Designing a minibinder against NMB2089

The most unusual residue in this site has no side chain: it is the glycine that ends the target sequence. The target is UPF0102 protein NMB2089 from Neisseriales, and the site also spans a helix and neighbouring strands and loops. All structures here are predicted, and every verdict on binding is computed from their interfaces rather than measured.

Target sequence: MRLNHKQGEAGEDAALAFLQSQGCTLLARNWHCAYGEIDLIVKNGGMILFVEVKYRKNRQFGGVAYSISPSKLLKLQRSVEYYLQQNRLTNVPCRLDAVLIEGSRPPEWIQNITG

Starting binder, 94 residues: SLEEKVLREFRVRMIFLNTNFAEELKKKIRDRKKGPFSLEELIQDQLDFVRREVRKVVRATGLEEIRENEDRSVDIFIERFEEEIRKIAARLMQ

Each mutant is made from the incumbent, the best design so far, and compared with it. Substitutions always refer to the binder.

Mutant 1. Problem: Would N20->A be a step backward for this binder? Solution: No, it is a predicted step forward. In binder helix 1, N20 rests against target N112 and hydrogen-bonds to it, whereas alanine only grazes it. Polar groups must shed water to pair up, so perhaps that bond does not repay its cost. This mutant becomes the incumbent.

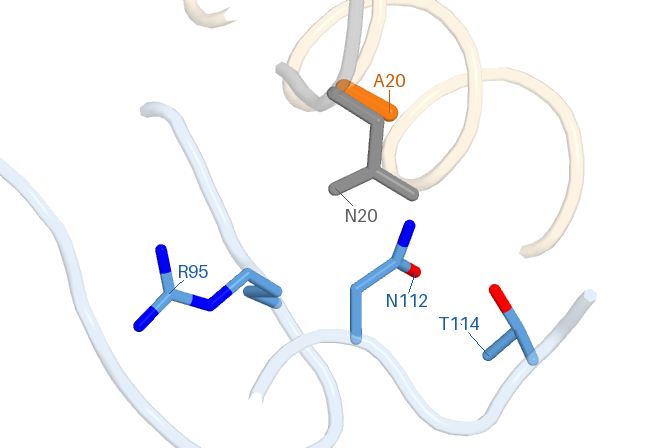
N20->A beside target R95, N112 and T114, with the old side chain gray, the new one orange and target residues blue. Dashes in these pictures mark polar contacts in a single prediction; the description keeps to bonds found in a majority of the models.

Mutant 2. Problem: In brief, what is the expected effect of F10->S? Solution: It is expected to diminish binding. F10, in helix 1, lies against target L74, and with serine the binder cannot be placed confidently. A small polar group is probably a poor cover for that leucine. F10 stays.

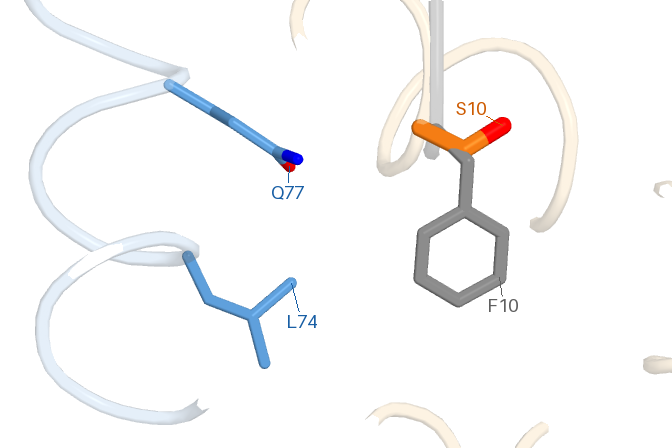
F10->S with target L74 and Q77.

Mutant 3. Problem: Do Q46->R, V57->L and G62->D together make a better, worse or equivalent binder? Solution: A far better one, by prediction. In helix 2, R46 hydrogen-bonds to the backbone of target G115, where glutamine has no steady contact. L57 keeps valine's contact with target L74 and reaches P70 and L73 too. In the binder's loop, D62 adds a salt bridge to target R78. Elsewhere, binder R13 replaces F16 against target T114, and binder R11 loses its salt bridge to target E81. Fuller packing and new polar links may both help, but no substitution can be credited alone. All three enter the incumbent.

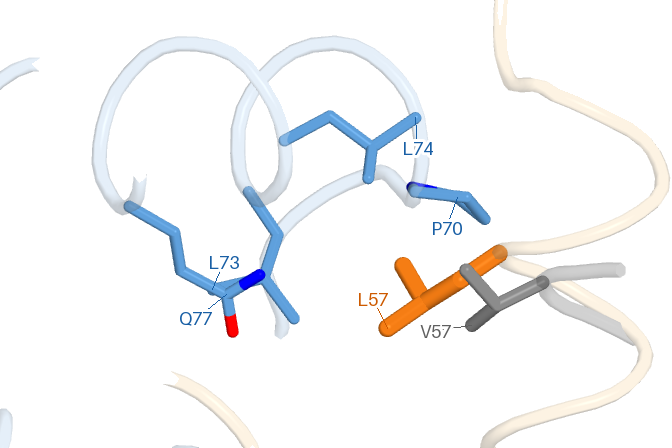
V57->L with target P70, L73, L74 and Q77.

Mutant 4. Problem: Is it true that E9->Q, R46->H and K56->L would leave binding unaffected? Solution: No, predicted binding drops sharply. In the incumbent, E9 of helix 1 pairs with target R78, while in helix 2, R46 bonds to target G115 and K56 leans on target P70. The mutant has no reliable pose. Lost charge or reach may be responsible, though the effects cannot be separated. The incumbent stands.

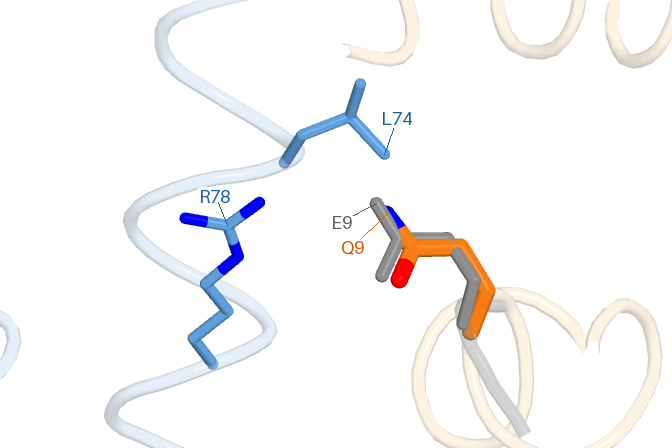
E9->Q with target L74 and R78.

Mutant 5. Problem: Assuming the T19->W mutant were built, would it beat the incumbent? Solution: Probably not; it is predicted to fall far short. T19, in helix 1, nestles against target M47, P93 and C94 and hydrogen-bonds to the C94 backbone. With tryptophan the binder docks differently, and W19 meets target Y66, I68, L73, L76, L96, I113 and T114. The indole seems too large for threonine's niche, so T19 remains.

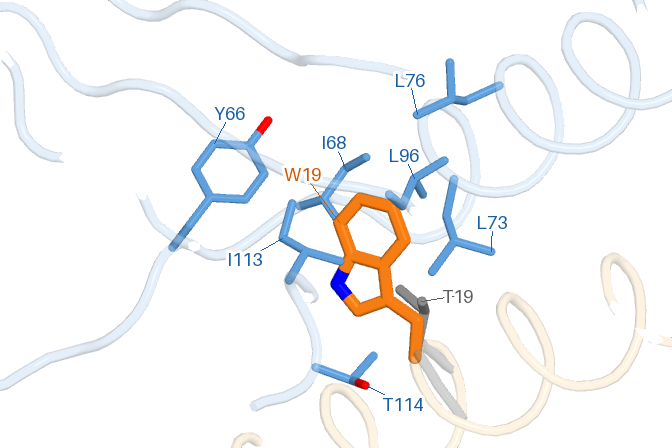
T19->W, with the old binder laid onto the new pose, among target residues including Y66, L73, L96 and I113.

Mutant 6. Problem: Is the F49->L mutant a stronger binder than the incumbent, or a weaker one? Solution: A much weaker one, as modelled. F49, in helix 2, rests on target G115, while leucine finds no steady partner. Glycine leaves its backbone accessible, which may suit a flat ring. Binder R11 regains its salt bridge to target E81 and binder F16 adds target Q77 and T114, without making up the loss. F49 stays.

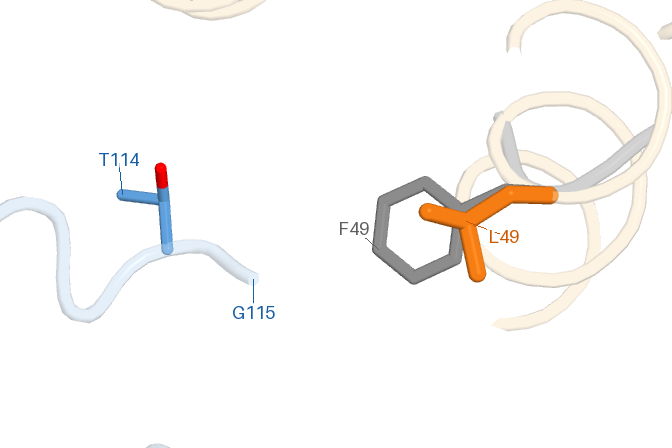
F49->L with target T114 and G115.

Mutant 7. Problem: Would F49->M be a step backward? Solution: Yes, predicted binding worsens greatly. Methionine is long and flexible, yet it fails to keep the ring's contact with target G115, although binder F16 picks up target Q77. Hydrophobicity alone appears insufficient here, and the incumbent is kept.

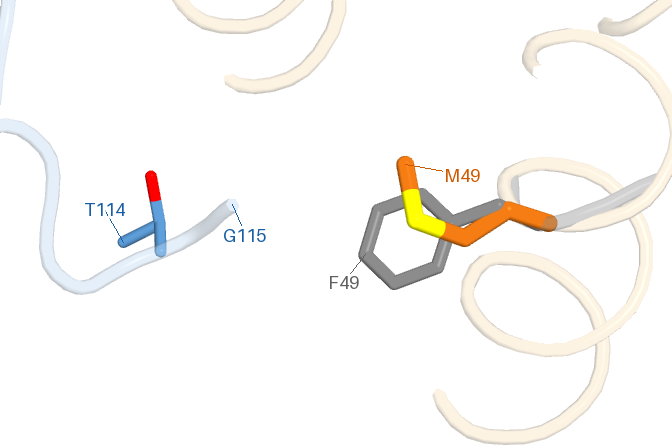
F49->M with target T114 and G115.

Mutant 8. Problem: What effect should we expect from R13->Y, N18->V and L63->N? Solution: They are expected to diminish binding. R13, in helix 1, lies along target Q77 and T114 and hydrogen-bonds to T114, including its backbone. Tyrosine instead meets target L73, with a backbone hydrogen bond to Q77, which binder E9 also gains. Binder positions 18 (helix 1) and 63 (loop) have no steady target contact before or after, making position 13 the likeliest cause, though unproven. None is kept.

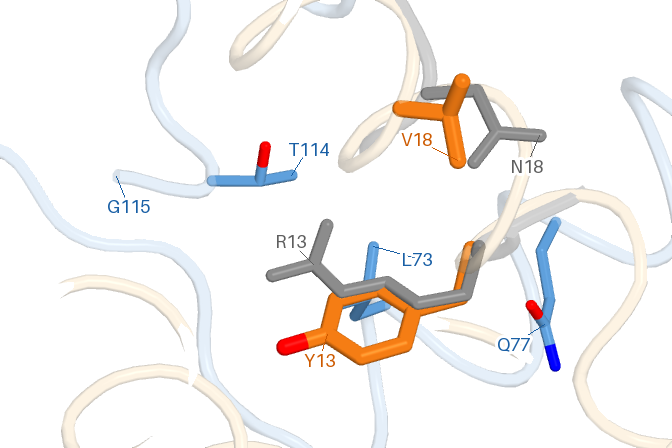
R13->Y and N18->V with target L73, Q77, T114 and G115.

Mutant 9. Problem: How would you rate R13->H, I15->Y and A20->Q together: better, worse or equivalent? Solution: Far worse, by prediction. All lie in helix 1. H13 touches and hydrogen-bonds to target Q77 but lacks arginine's hold on T114. Position 15 shifts from target C94 to L84, and Q20 restores packing and a hydrogen bond to target N112. Binder R11 and F16 regain target E81 and T114, respectively. Losing the arginine may matter, but so may either bulkier replacement. The incumbent stands.

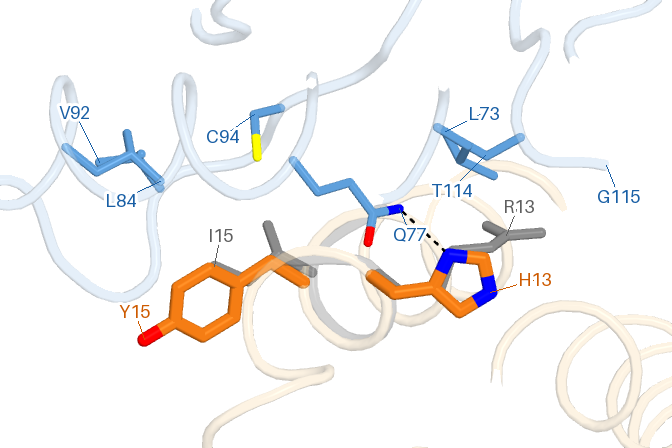
R13->H and I15->Y with target residues including Q77, L84, C94 and T114.

Mutant 10. Problem: Is it true that R13->S would leave binding unaffected? Solution: No, computed binding drops. Serine hydrogen-bonds to target Q77 but gives up arginine's contacts with T114. Binder F16 now touches that threonine, and binder R11 and E23 form salt bridges with target E81 and R95, respectively. Arginine's long reach to target T114 is apparently worth more than these gains. R13 stays.

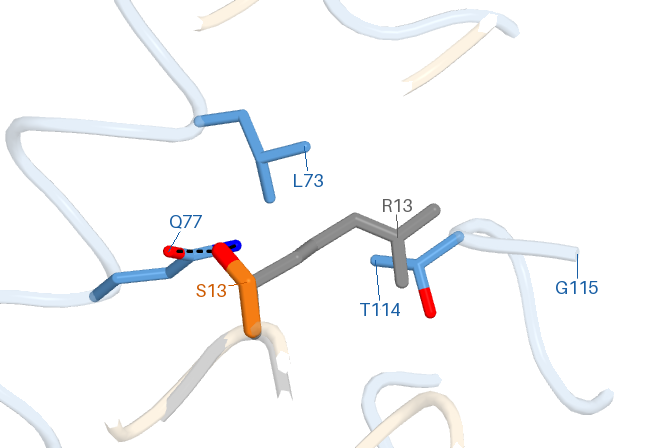
R13->S with target L73, Q77, T114 and G115.

Mutant 11. Problem: If built, would the A60->M mutant beat the incumbent? Solution: Probably not; its predicted binding is far weaker. Both side chains sit against target P70 from helix 2, so the contacts do not explain the result. Crowding is one possibility. A60 is retained.

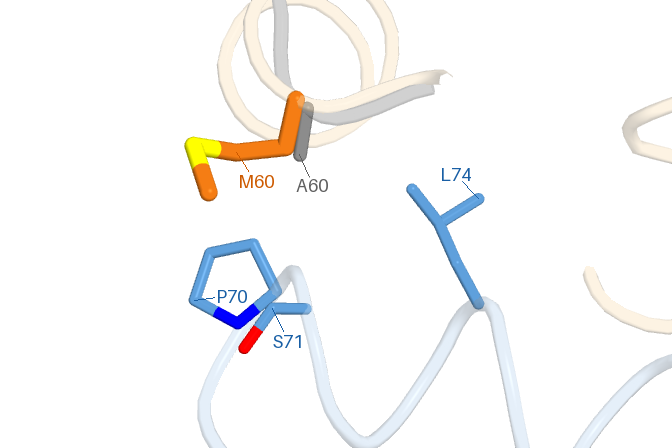
A60->M with target P70, S71 and L74.

Mutant 12. Problem: Which better describes the R8->K mutant, stronger or weaker than the incumbent? Solution: Neither; it is predicted to bind about equally. Either residue at this helix 1 position only brushes target E81, and the positive charge is preserved, which probably explains the tie. The incumbent keeps R8.

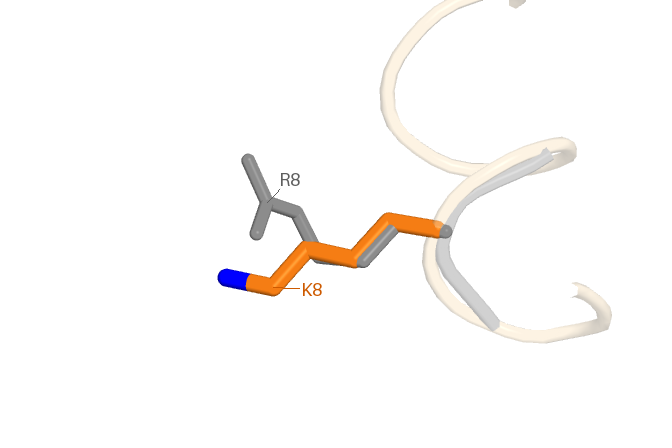
R8->K, with no target residue close enough to be drawn.

Mutant 13. Problem: Would F49->N set this binder back? Solution: Yes, modelled binding worsens greatly. The small polar amide loses phenylalanine's contact with target G115, and binder R46 also loses its hydrogen bond there, while binder F16 gains target Q77 and T114. As with leucine and methionine, the missing ring seems to be the trouble. F49 stays.

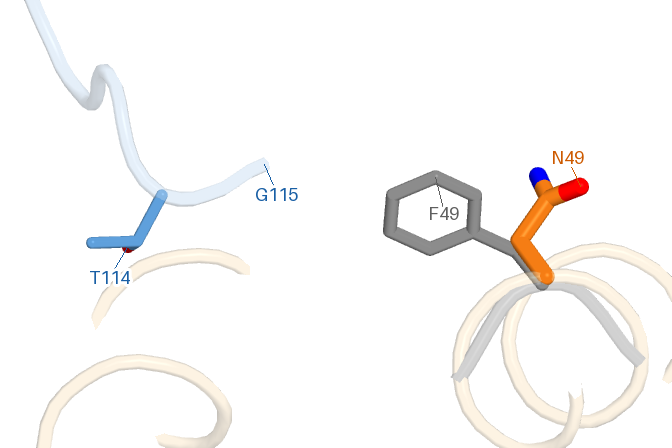
F49->N with target T114 and G115.

Mutant 14. Problem: What should T19->S do to binding? Solution: It is expected to weaken it. Serine keeps the hydrogen bond to the backbone of target C94 and still touches P93, but no longer packs against M47 or C94. Threonine's extra methyl group probably fills that space. T19 is kept.

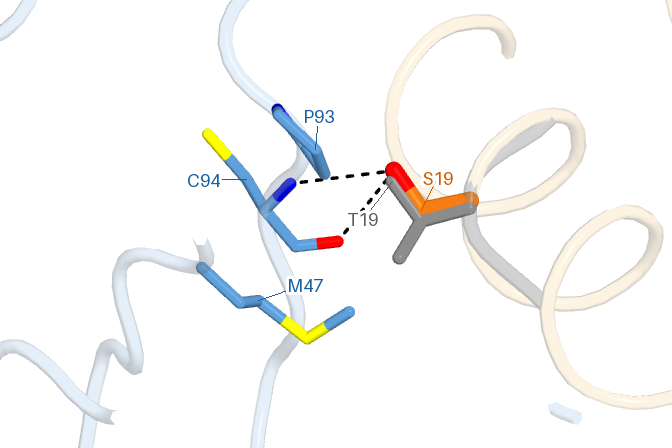
T19->S with target M47, P93 and C94.

Mutant 15. Problem: Do R11->K, V12->E and T61->I give a better, worse or equivalent binder? Solution: A far worse one, by prediction, with no dependable pose. In the incumbent, R11 (helix 1) and T61 (loop) only skim the target, whereas V12 (helix 1) presses against target Q77, V80 and E81. Placing a negative charge beside a valine and another glutamate is a plausible cause, though it is not tested alone. None is adopted.

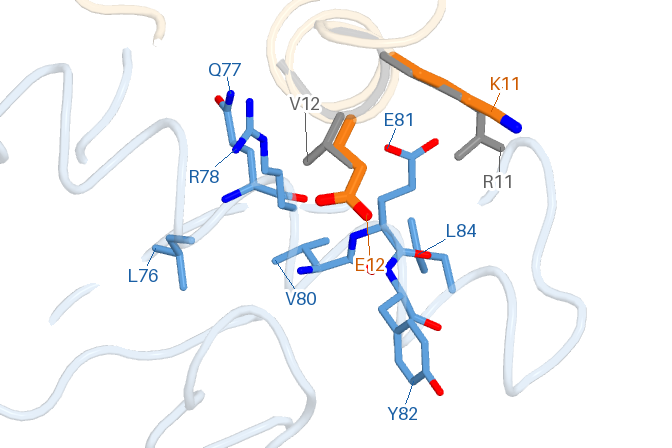
V12->E and R11->K, with the mutant laid onto the earlier design's pose, near target residues including Q77, V80, E81 and L84.

Mutant 16. Problem: Is it true that F49->Y, L57->F and D62->G would leave binding unaffected? Solution: No, predicted binding falls steeply. Y49 still rests on target G115, but F57 keeps only target P70 and L73, losing L74, and G62 forfeits the salt bridge to target R78. Binder R13 shifts its packing from target Q77 and T114 to L73, while binder F16 gains target T114. The losses at binder positions 57 and 62 may explain the fall, and tyrosine's own effect is unknown. The incumbent stands.

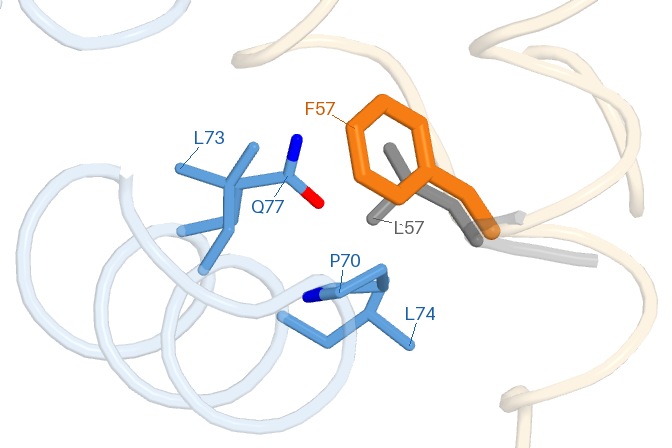
L57->F with target P70, L73, L74 and Q77.

The best design overall is mutant 3, carrying N20->A, Q46->R, V57->L and G62->D. It ranks far above the start in predicted binding, and its interface is modelled with confidence.

Final sequence: SLEEKVLREFRVRMIFLNTAFAEELKKKIRDRKKGPFSLEELIQDRLDFVRREVRKLVRATDLEEIRENEDRSVDIFIERFEEEIRKIAARLMQ

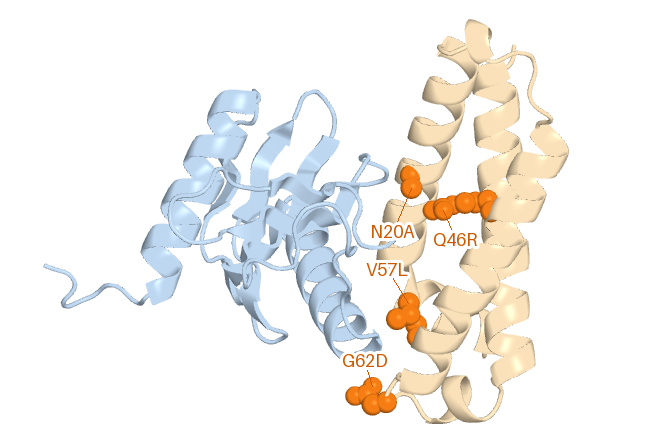
The final complex, with the target pale blue, the binder pale orange and side chains that differ from the start as orange spheres.

What does this target want? Along binder helix 1, the predictions favor F10 against target L74, the long arginine at 13 reaching target T114, threonine at 19 for both packing and a bond to target C94, and a small alanine at 20. Binder V12, I15 and F16 supply nonpolar contacts around target V80, C94 and L96, though none is varied alone.

In helix 2, they favor phenylalanine at 49 against target G115 and alanine at 60 beside target P70. Binder R46, L57 and D62 are favored as a set, offering a hydrogen-bond donor for target G115, a hydrophobic cover for target P70, L73 and L74, and an acid that joins binder E9 at target R78.

The predictions argue against losing the ring at binder position 10 or 49, shortening R13, enlarging or trimming T19, adding bulk at 60 and, less certainly, placing an acid at 12.